Target, an EAL domain-containing protein from Klebsiella: MRKFLNVYTSEEEKLRYAIAQGYIVPYYQPLVNGKTGEIYGVEILARWQNTTTPSRSPAEFIPLAERTGLIIPLTRSLMAQVTAQMRPLFNKLPDGFHIGLNISASHINSPTFIDDCLHFQRGFEGKAGFVE

Starting design, a 65-residue minibinder: QEPPGTKKENIKLYLKYAKEYLKKGNMGNARAYLLLVLITAAAAGDDDDDEDIKEAEALYKKYFE

Computed backbone of the complex, before any changes:
Amino acid sequence: MRKFLNVYTSEEEKLRYAIAQGYIVPYYQPLVNGKTGEIYGVEILARWQNTTTPSRSPAEFIPLAERTGLIIPLTRSLMAQVTAQMRPLFNKLPDGFHIGLNISASHINSPTFIDDCLHFQRGFEGKAGFVE
Amino acid sequence: QEPPGTKKENIKLYLKYAKEYLKKGNMGNARAYLLLVLITAAAAGDDDDDEDIKEAEALYKKYFE
Repeated sequence: MRKFLNVYTSEEEKLRYAIAQGYIVPYYQPLVNGKTGEIYGVEILARWQNTTTPSRSPAEFIPLAERTGLIIPLTRSLMAQVTAQMRPLFNKLPDGFHIGLNISASHINSPTFIDDCLHFQRGFEGKAGFVE
Repeated sequence: QEPPGTKKENIKLYLKYAKEYLKKGNMGNARAYLLLVLITAAAAGDDDDDEDIKEAEALYKKYFE
């Protein structure tokens, strides 16, 4: 039990540091209509990487982030990064272009959820932005 | 299964697809793949003078602006 808890504490501190340092970055996966082959948007995926290591899978760190509550600052960091990266492209986005970001239940229940979502939506000037 | 490509590899692939769709006349997918190049380039966070990024910008301007 203690050994198992120490492992999670160490990984929690690594994840907290990665979030603070901006090593958790957005990756944009195309959303394709399976019937027509048409691309209608992107899904935002988290990747844990820095200059010296390969990407870590979200399956490795998202469950930890949810258990520790770090999913909230992680998601806020992704929102800020996506907004900054897409701002120069904003008037190129077609109406109805889907930008999907998955939000955990613990973030939905947090007192900052509505403000976080409103801030993210303002970055797109009402073009598109779906929080799931 | 192949691992996800680097941002540079994805830029090359998306630009290739965009040009193929332009050739086929599928302007919707061509536009979408050019946008994917530009989004991926912005996510790199570097003022790279990558020729693929410059080509995607030129194609977007030519066909969709």

The site ran from a target loop at Gly37 and Ile39, across strand residues Tyr28 and Pro30, to a helical stretch bearing Gln85, Met86, Leu89 and Lys92, with Pro94 just beyond. The binder rested on it mainly through helix 2. The structures and effects described here were all predicted by computer, and none was checked by experiment.

The first mutant had phenylalanine in place of Asn29, and its predicted binding was weaker than that of the starting design. From helix 2, Asn29 had hydrogen-bonded to the backbone of target Gly37 and Ile39. A phenyl ring cannot supply those bonds, which may be why the mutant could not be placed reliably on the target. The starting sequence remained the working design.

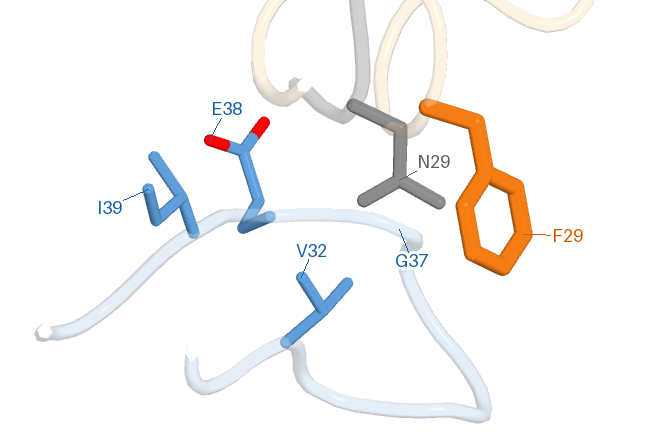
Phenylalanine (orange) in place of Asn29 (gray), with target Val32, Gly37, Glu38 and Ile39 in blue. Only one of the repeated predictions is pictured each time, with dashes for its possible hydrogen bonds; the text goes by what most predictions agree on, which may be fewer bonds.

Isoleucine in place of Leu35 scored about level with the working design and was not kept. On helix 2, the leucine had leaned against target Lys92, whereas the isoleucine met Leu93 and Pro94. The two side chains are alike in size and hydrophobicity, and one contact was apparently traded for others of similar worth.

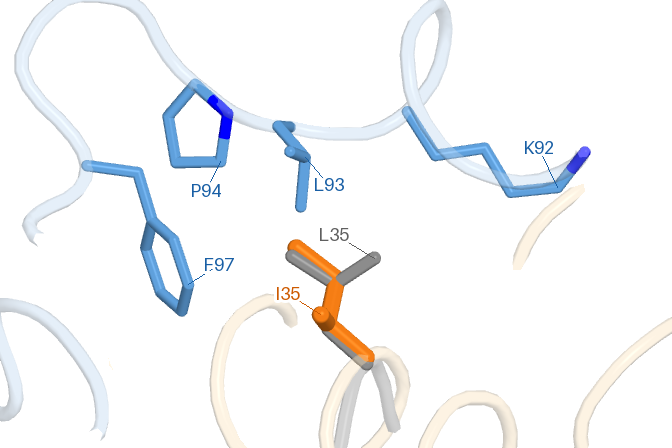
Isoleucine in place of Leu35, near target Lys92, Leu93 and Pro94.

Tyrosine in place of Asn10, together with histidine in place of Arg31, was predicted to strengthen binding. On helix 1, Asn10 had only grazed target Tyr27, while the larger aromatic ring packed against it. On helix 2, His31 preserved the arginine's hydrogen bond to the backbone of target Lys92 and its contact with Pro94. Binder Lys7 and Tyr14 gained hydrogen bonds to the target backbone at Pro26 and Tyr28, respectively, and Tyr14 also met target Pro30, although binder Leu38 lost touch with Lys92. Closer engagement of helix 1 plausibly helped, but neither mutation was tried alone. Both entered the working design.

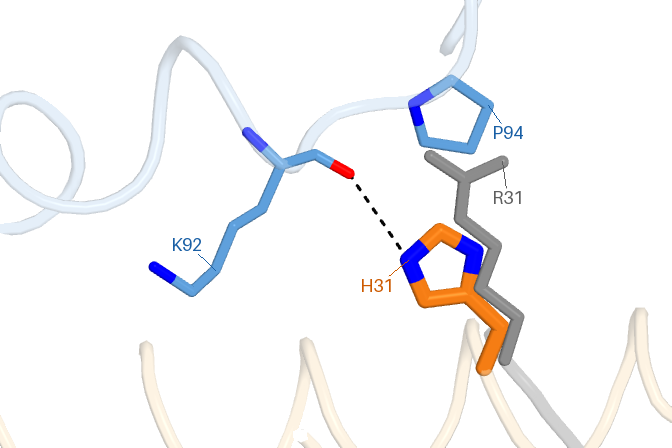
Histidine in place of Arg31, beside target Lys92 and Pro94.

With valine in place of Ile39, predicted binding was essentially unchanged. This helix 2 isoleucine had sat against target Tyr28, Met86 and Leu89; valine held those contacts and added Gln85. The largely hydrophobic patch seemed to accept either branched side chain, and isoleucine stayed.

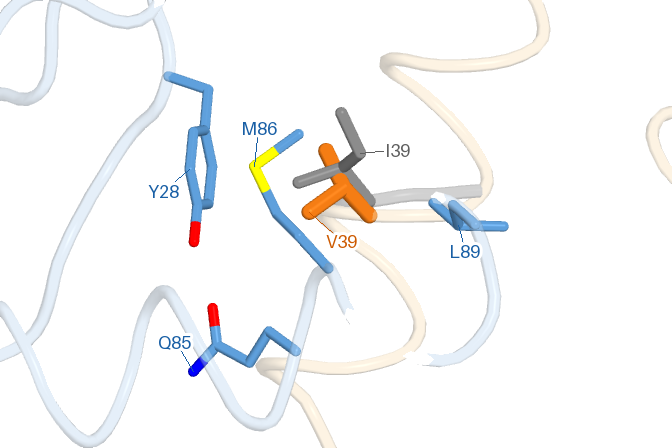
Valine in place of binder Ile39, among target Tyr28, Gln85, Met86 and Leu89.

Methionine in place of Asn29 scored far below the working design and was dropped. The asparagine had packed against target Ile39 as well as bonding to the loop backbone, and without it no dependable binding position emerged. Methionine is flexible but has no amide, so the missing hydrogen bonds were again a likely cause.

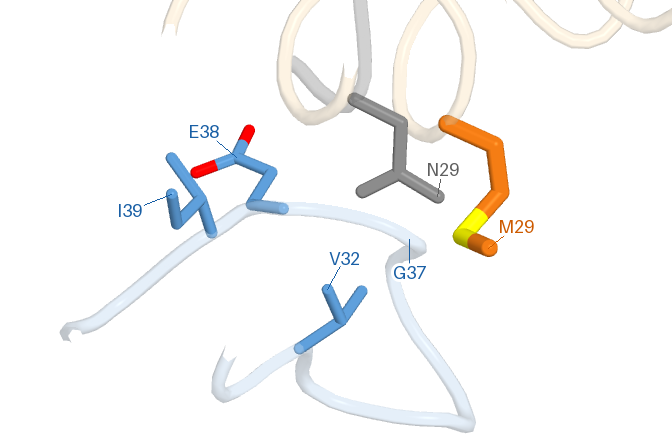
Methionine in place of Asn29, by target Val32, Gly37, Glu38 and Ile39.

A mutant with glutamine in place of Leu36 and leucine in place of Tyr60 had much weaker predicted binding. Leu36, on helix 2, had contacted target Tyr28, Pro30 and Val42, and Tyr60, on helix 3, had lain against target Lys92. The mutant's placement was uncertain. A polar amide on a hydrophobic surface, the loss of the ring, or both could have been responsible. Neither mutation was kept.

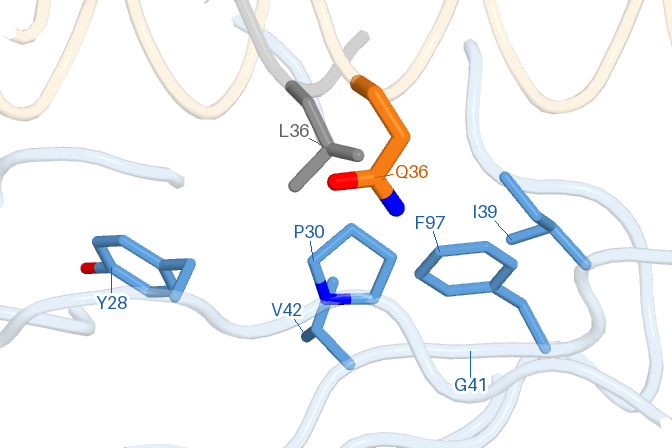
Glutamine in place of Leu36, facing target Tyr28, Pro30 and Val42.

Phenylalanine in place of both Tyr33 and Leu36 was predicted to weaken binding greatly, and the pair was discarded. Tyr33 had covered target Pro30 and Ile39, one turn along helix 2 from Leu36 and its strand contacts. No convincing complex was obtained. Both positions stayed hydrophobic, which pointed to crowding at 36 or the missing hydroxyl at 33, though the two could not be separated.

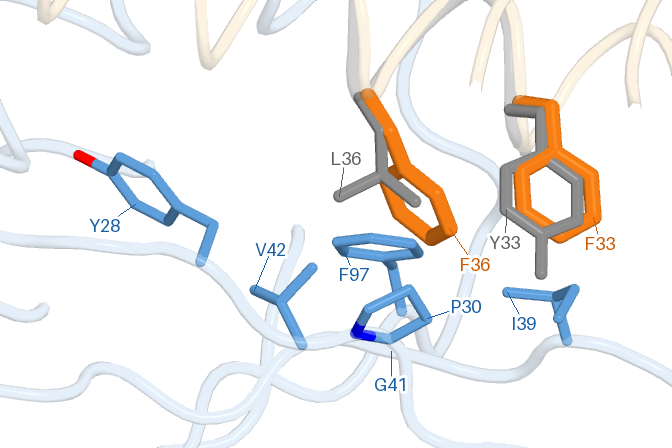
Phenylalanine in place of Tyr33 and Leu36, with target Tyr28, Pro30, Ile39 and Val42.

Serine in place of Asn29 also scored far below the working design and was rejected. Where asparagine had held the backbone of target Gly37 and Ile39, serine left the binder without a well-defined position. Being small and polar was evidently not enough; the loop seemed to need the reach and geometry of the amide.

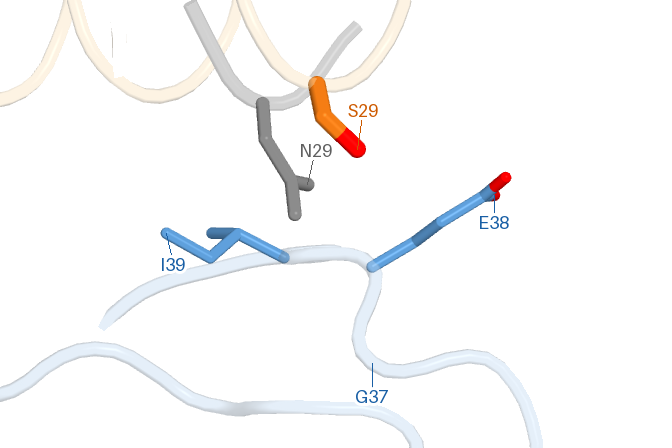
Serine in place of Asn29, next to target Gly37, Glu38 and Ile39.

Isoleucine in place of Ala42 made predicted binding much stronger. The alanine, on helix 2, had reached only target Gln85, whereas isoleucine extended to Pro88 and Leu89 as well. It probably buried hydrophobic surface on the target helix that a methyl group left uncovered. Binder Tyr10 also gained a hydrogen bond to target Gln29, binder Leu36 packed against that same residue, and binder Ile39 reached Gln85. The mutation joined the working design.

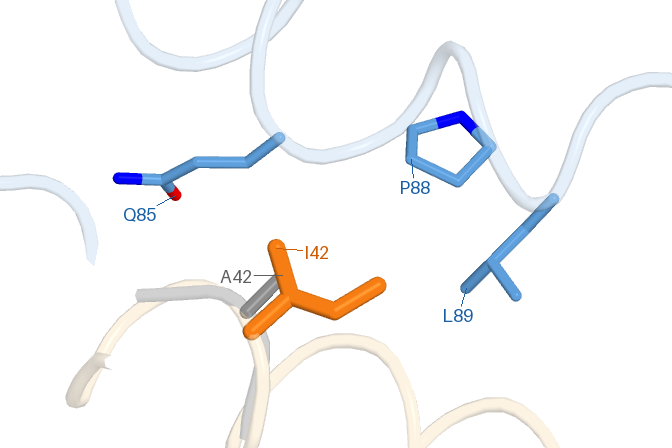
Isoleucine in place of Ala42, alongside target Gln85, Pro88 and Leu89.

Glutamate in place of Ile39 was predicted to weaken binding sharply and was not adopted. The isoleucine had nestled among target Tyr28, Gln85, Met86 and Leu89, and the mutant had no trustworthy bound arrangement. Burying a carboxylate there would probably strip it of water without offering a compensating positive charge.

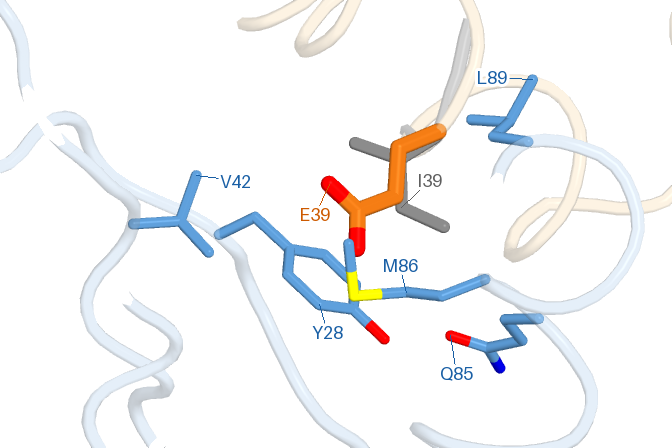
Glutamate in place of binder Ile39, laid onto the earlier design's pose, with target Tyr28, Gln85, Met86 and Leu89.

With tryptophan in place of Asn29, predicted binding was far weaker, so asparagine stayed. The binder could no longer be located with confidence. The bulky indole can donate a hydrogen bond, but presumably could not reproduce the amide's fit to the backbone of target Gly37 and Ile39.

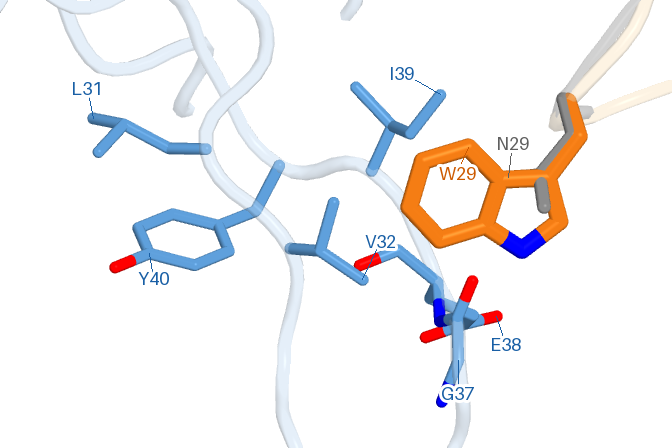
Tryptophan in place of Asn29, overlaid on the earlier design's pose, near target Gly37, Glu38, Ile39 and Tyr40.

Threonine in place of Ile42 scored far below the working design and was set aside. Smaller and more polar, it retained target Gln85 but lost Pro88 and Leu89. The contacts that binder Tyr10, Leu36 and Ile39 had gained with isoleucine also disappeared. Threonine thus resembled alanine, supporting the inference that hydrophobic reach mattered here.

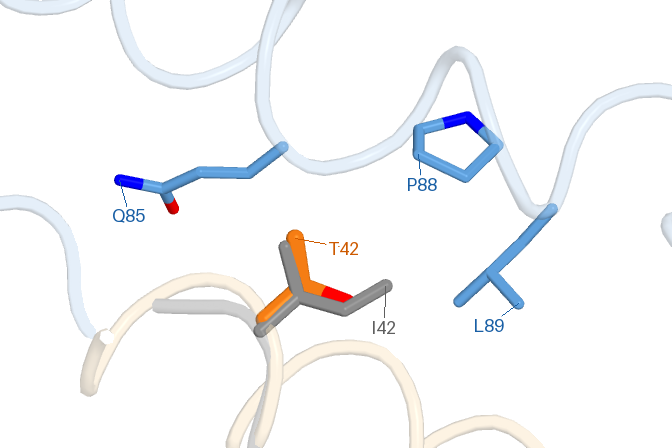
Threonine in place of Ile42, beside target Gln85, Pro88 and Leu89.

Glutamine in place of Tyr14 gave weaker predicted binding. From helix 1, the tyrosine had hydrogen-bonded to the backbone of target Tyr28 and rested on Pro30, while glutamine merely brushed Tyr28. Binder Tyr10 switched its hydrogen bond from target Gln29 to the Tyr28 backbone, and binder Leu36 lost Gln29. The rearrangement apparently could not replace a ring that both packed and bonded, and Tyr14 was retained.

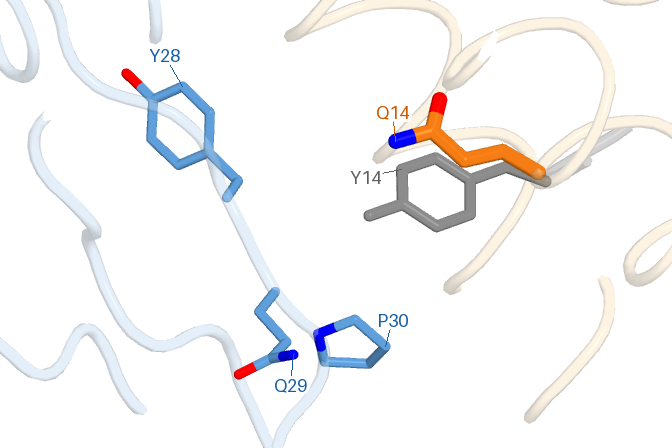
Glutamine in place of Tyr14, near target Tyr28, Gln29 and Pro30.

The mutant with glutamine in place of Ile39 scored far below the working design and went no further. No reliable interface replaced the isoleucine's packing against target Tyr28, Gln85, Met86 and Leu89. Since glutamine is neutral, charge alone could not account for the losses at this position; polarity or the longer shape seemed enough.

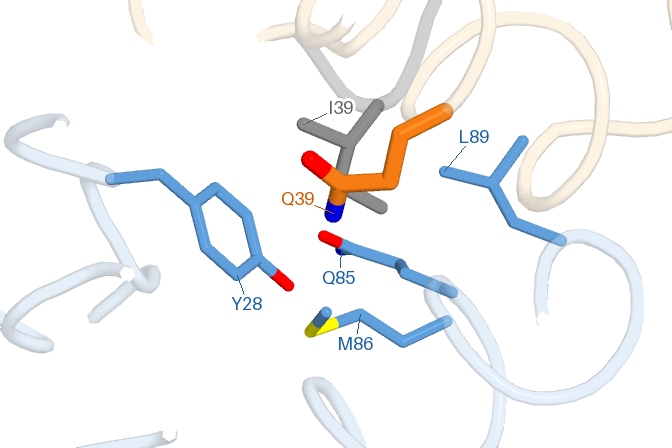
Glutamine in place of binder Ile39, among target Tyr28, Gln85, Met86 and Leu89.

Phenylalanine in place of His31 was predicted to weaken binding. The new ring still met target Pro94, but the hydrogen bond to the Lys92 backbone was gone. Arginine and histidine both carry nitrogen donors and both had made that bond, so its absence was the likely cost. Histidine remained.

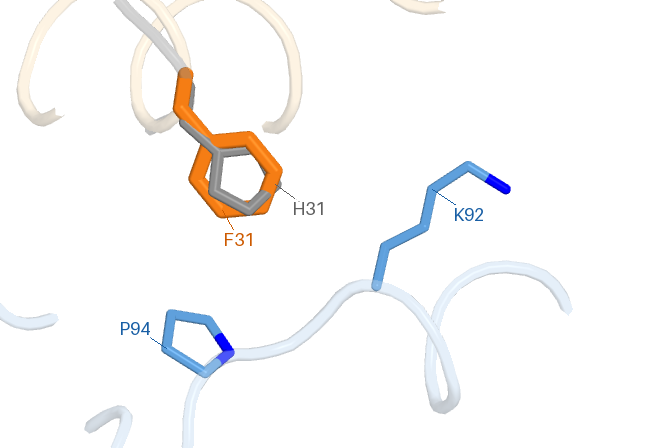
Phenylalanine in place of His31, by target Lys92 and Pro94.

Glutamine in place of Lys7 scored above the working design and was carried forward. By this stage the helix 1 lysine only packed against target Tyr27, having lost its bond to the Pro26 backbone when Ile42 arrived. Glutamine kept the packing and restored that bond. Its neutral amide may have suited the strand backbone well enough to outweigh the loss of binder Tyr10's hydrogen bond to target Gln29.

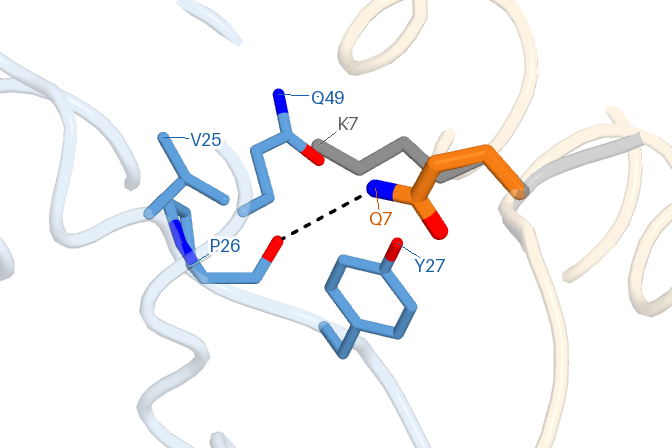
Glutamine in place of Lys7, with target Val25, Pro26, Tyr27 and Gln49.

Serine in place of Gly28 made no appreciable difference to predicted binding and was not retained. The glycine, on helix 2, had no consistent contact with the target, and serine only skimmed target Glu38, seemingly too little to matter.

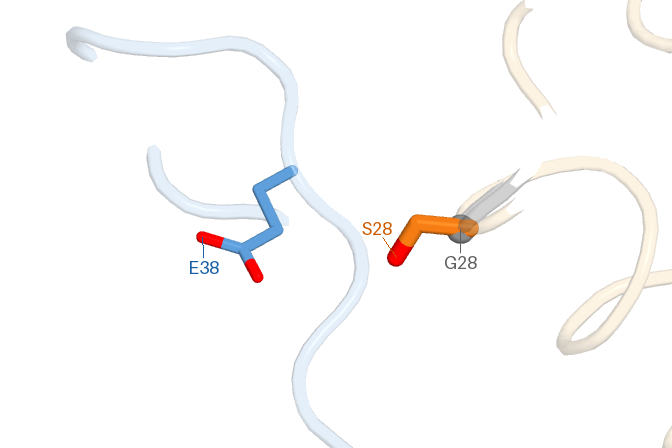
Serine in place of Gly28, near target Glu38.

Glutamate in place of Gln7, combined with phenylalanine in place of Tyr33, left predicted binding much weaker. Glu7 hydrogen-bonded to target Gln49 instead of engaging Pro26 and Tyr27, and Phe33 kept target Ile39 but lost Pro30. Binder Tyr14 came away from target Tyr28 and Pro30, and binder Leu36 from Tyr28. A carboxylate cannot donate to a backbone carbonyl, which may have loosened helix 1. However, Phe33 had also featured in an earlier unfavorable pair, and neither mutation was isolated. Both were dropped.

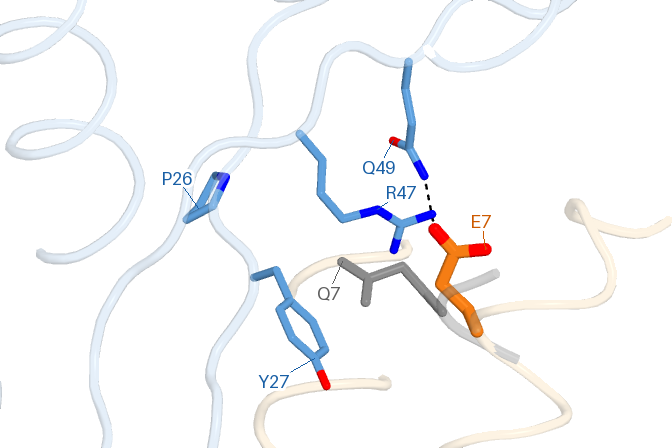
Glutamate in place of Gln7, with target Pro26, Tyr27, Arg47 and Gln49.

Glutamine in place of Thr40 was predicted to weaken binding greatly and was rejected. The helix 2 threonine had made no lasting target contact, and glutamine just reached target Tyr28. Binder Leu36 lost target Tyr28 and Val42, and binder Gln7 lost its packing against Tyr27, although binder Tyr14 gained a hydrogen bond to that residue. The glutamine's own contact did not explain so large a drop; it may have shifted how the helices sat.

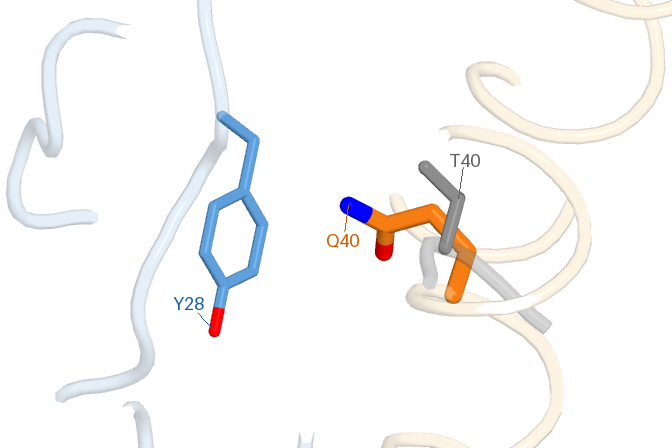
Glutamine in place of Thr40, beside target Tyr28.

The best design overall was: QEPPGTQKEYIKLYLKYAKEYLKKGNMGNAHAYLLLVLITAIAAGDDDDDEDIKEAEALYKKYFE

It carried glutamine in place of Lys7, tyrosine in place of Asn10, histidine in place of Arg31 and isoleucine in place of Ala42. It scored far above the starting design, and its interface was predicted with confidence. Near the binder's N terminus, Glu2 formed a salt bridge with target Arg47 and touched Pro58, while Pro3 met target Gln29; neither binder position was mutated.

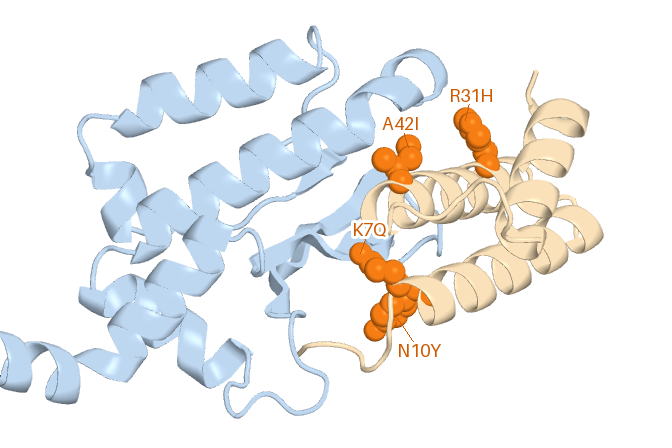
The whole final complex, with the target in pale blue, the binder in pale orange and the side chains that differ from the start as orange spheres.

The predictions favored a binder whose helix 2 presented aliphatic side chains to the target's strand and helix: isoleucine or valine at 39 against Tyr28, Met86 and Leu89, and isoleucine at 42 to reach Pro88 and Leu89. Leucine and isoleucine served about equally at 35. Binder Tyr33, Leu36 and Tyr60 looked worth preserving, although they were changed only in pairs. Around this core, the predictions favored hydrogen bonds to the target backbone, from asparagine at 29, a donor such as histidine at 31, glutamine at 7 and tyrosine at 14, with Tyr10 adding helix 1 packing against target Tyr27. They argued against replacing Asn29 with either larger hydrophobic residues or serine, and against glutamate or glutamine at 39, small side chains at 42, phenylalanine at 31, and glutamine at 14 or 40.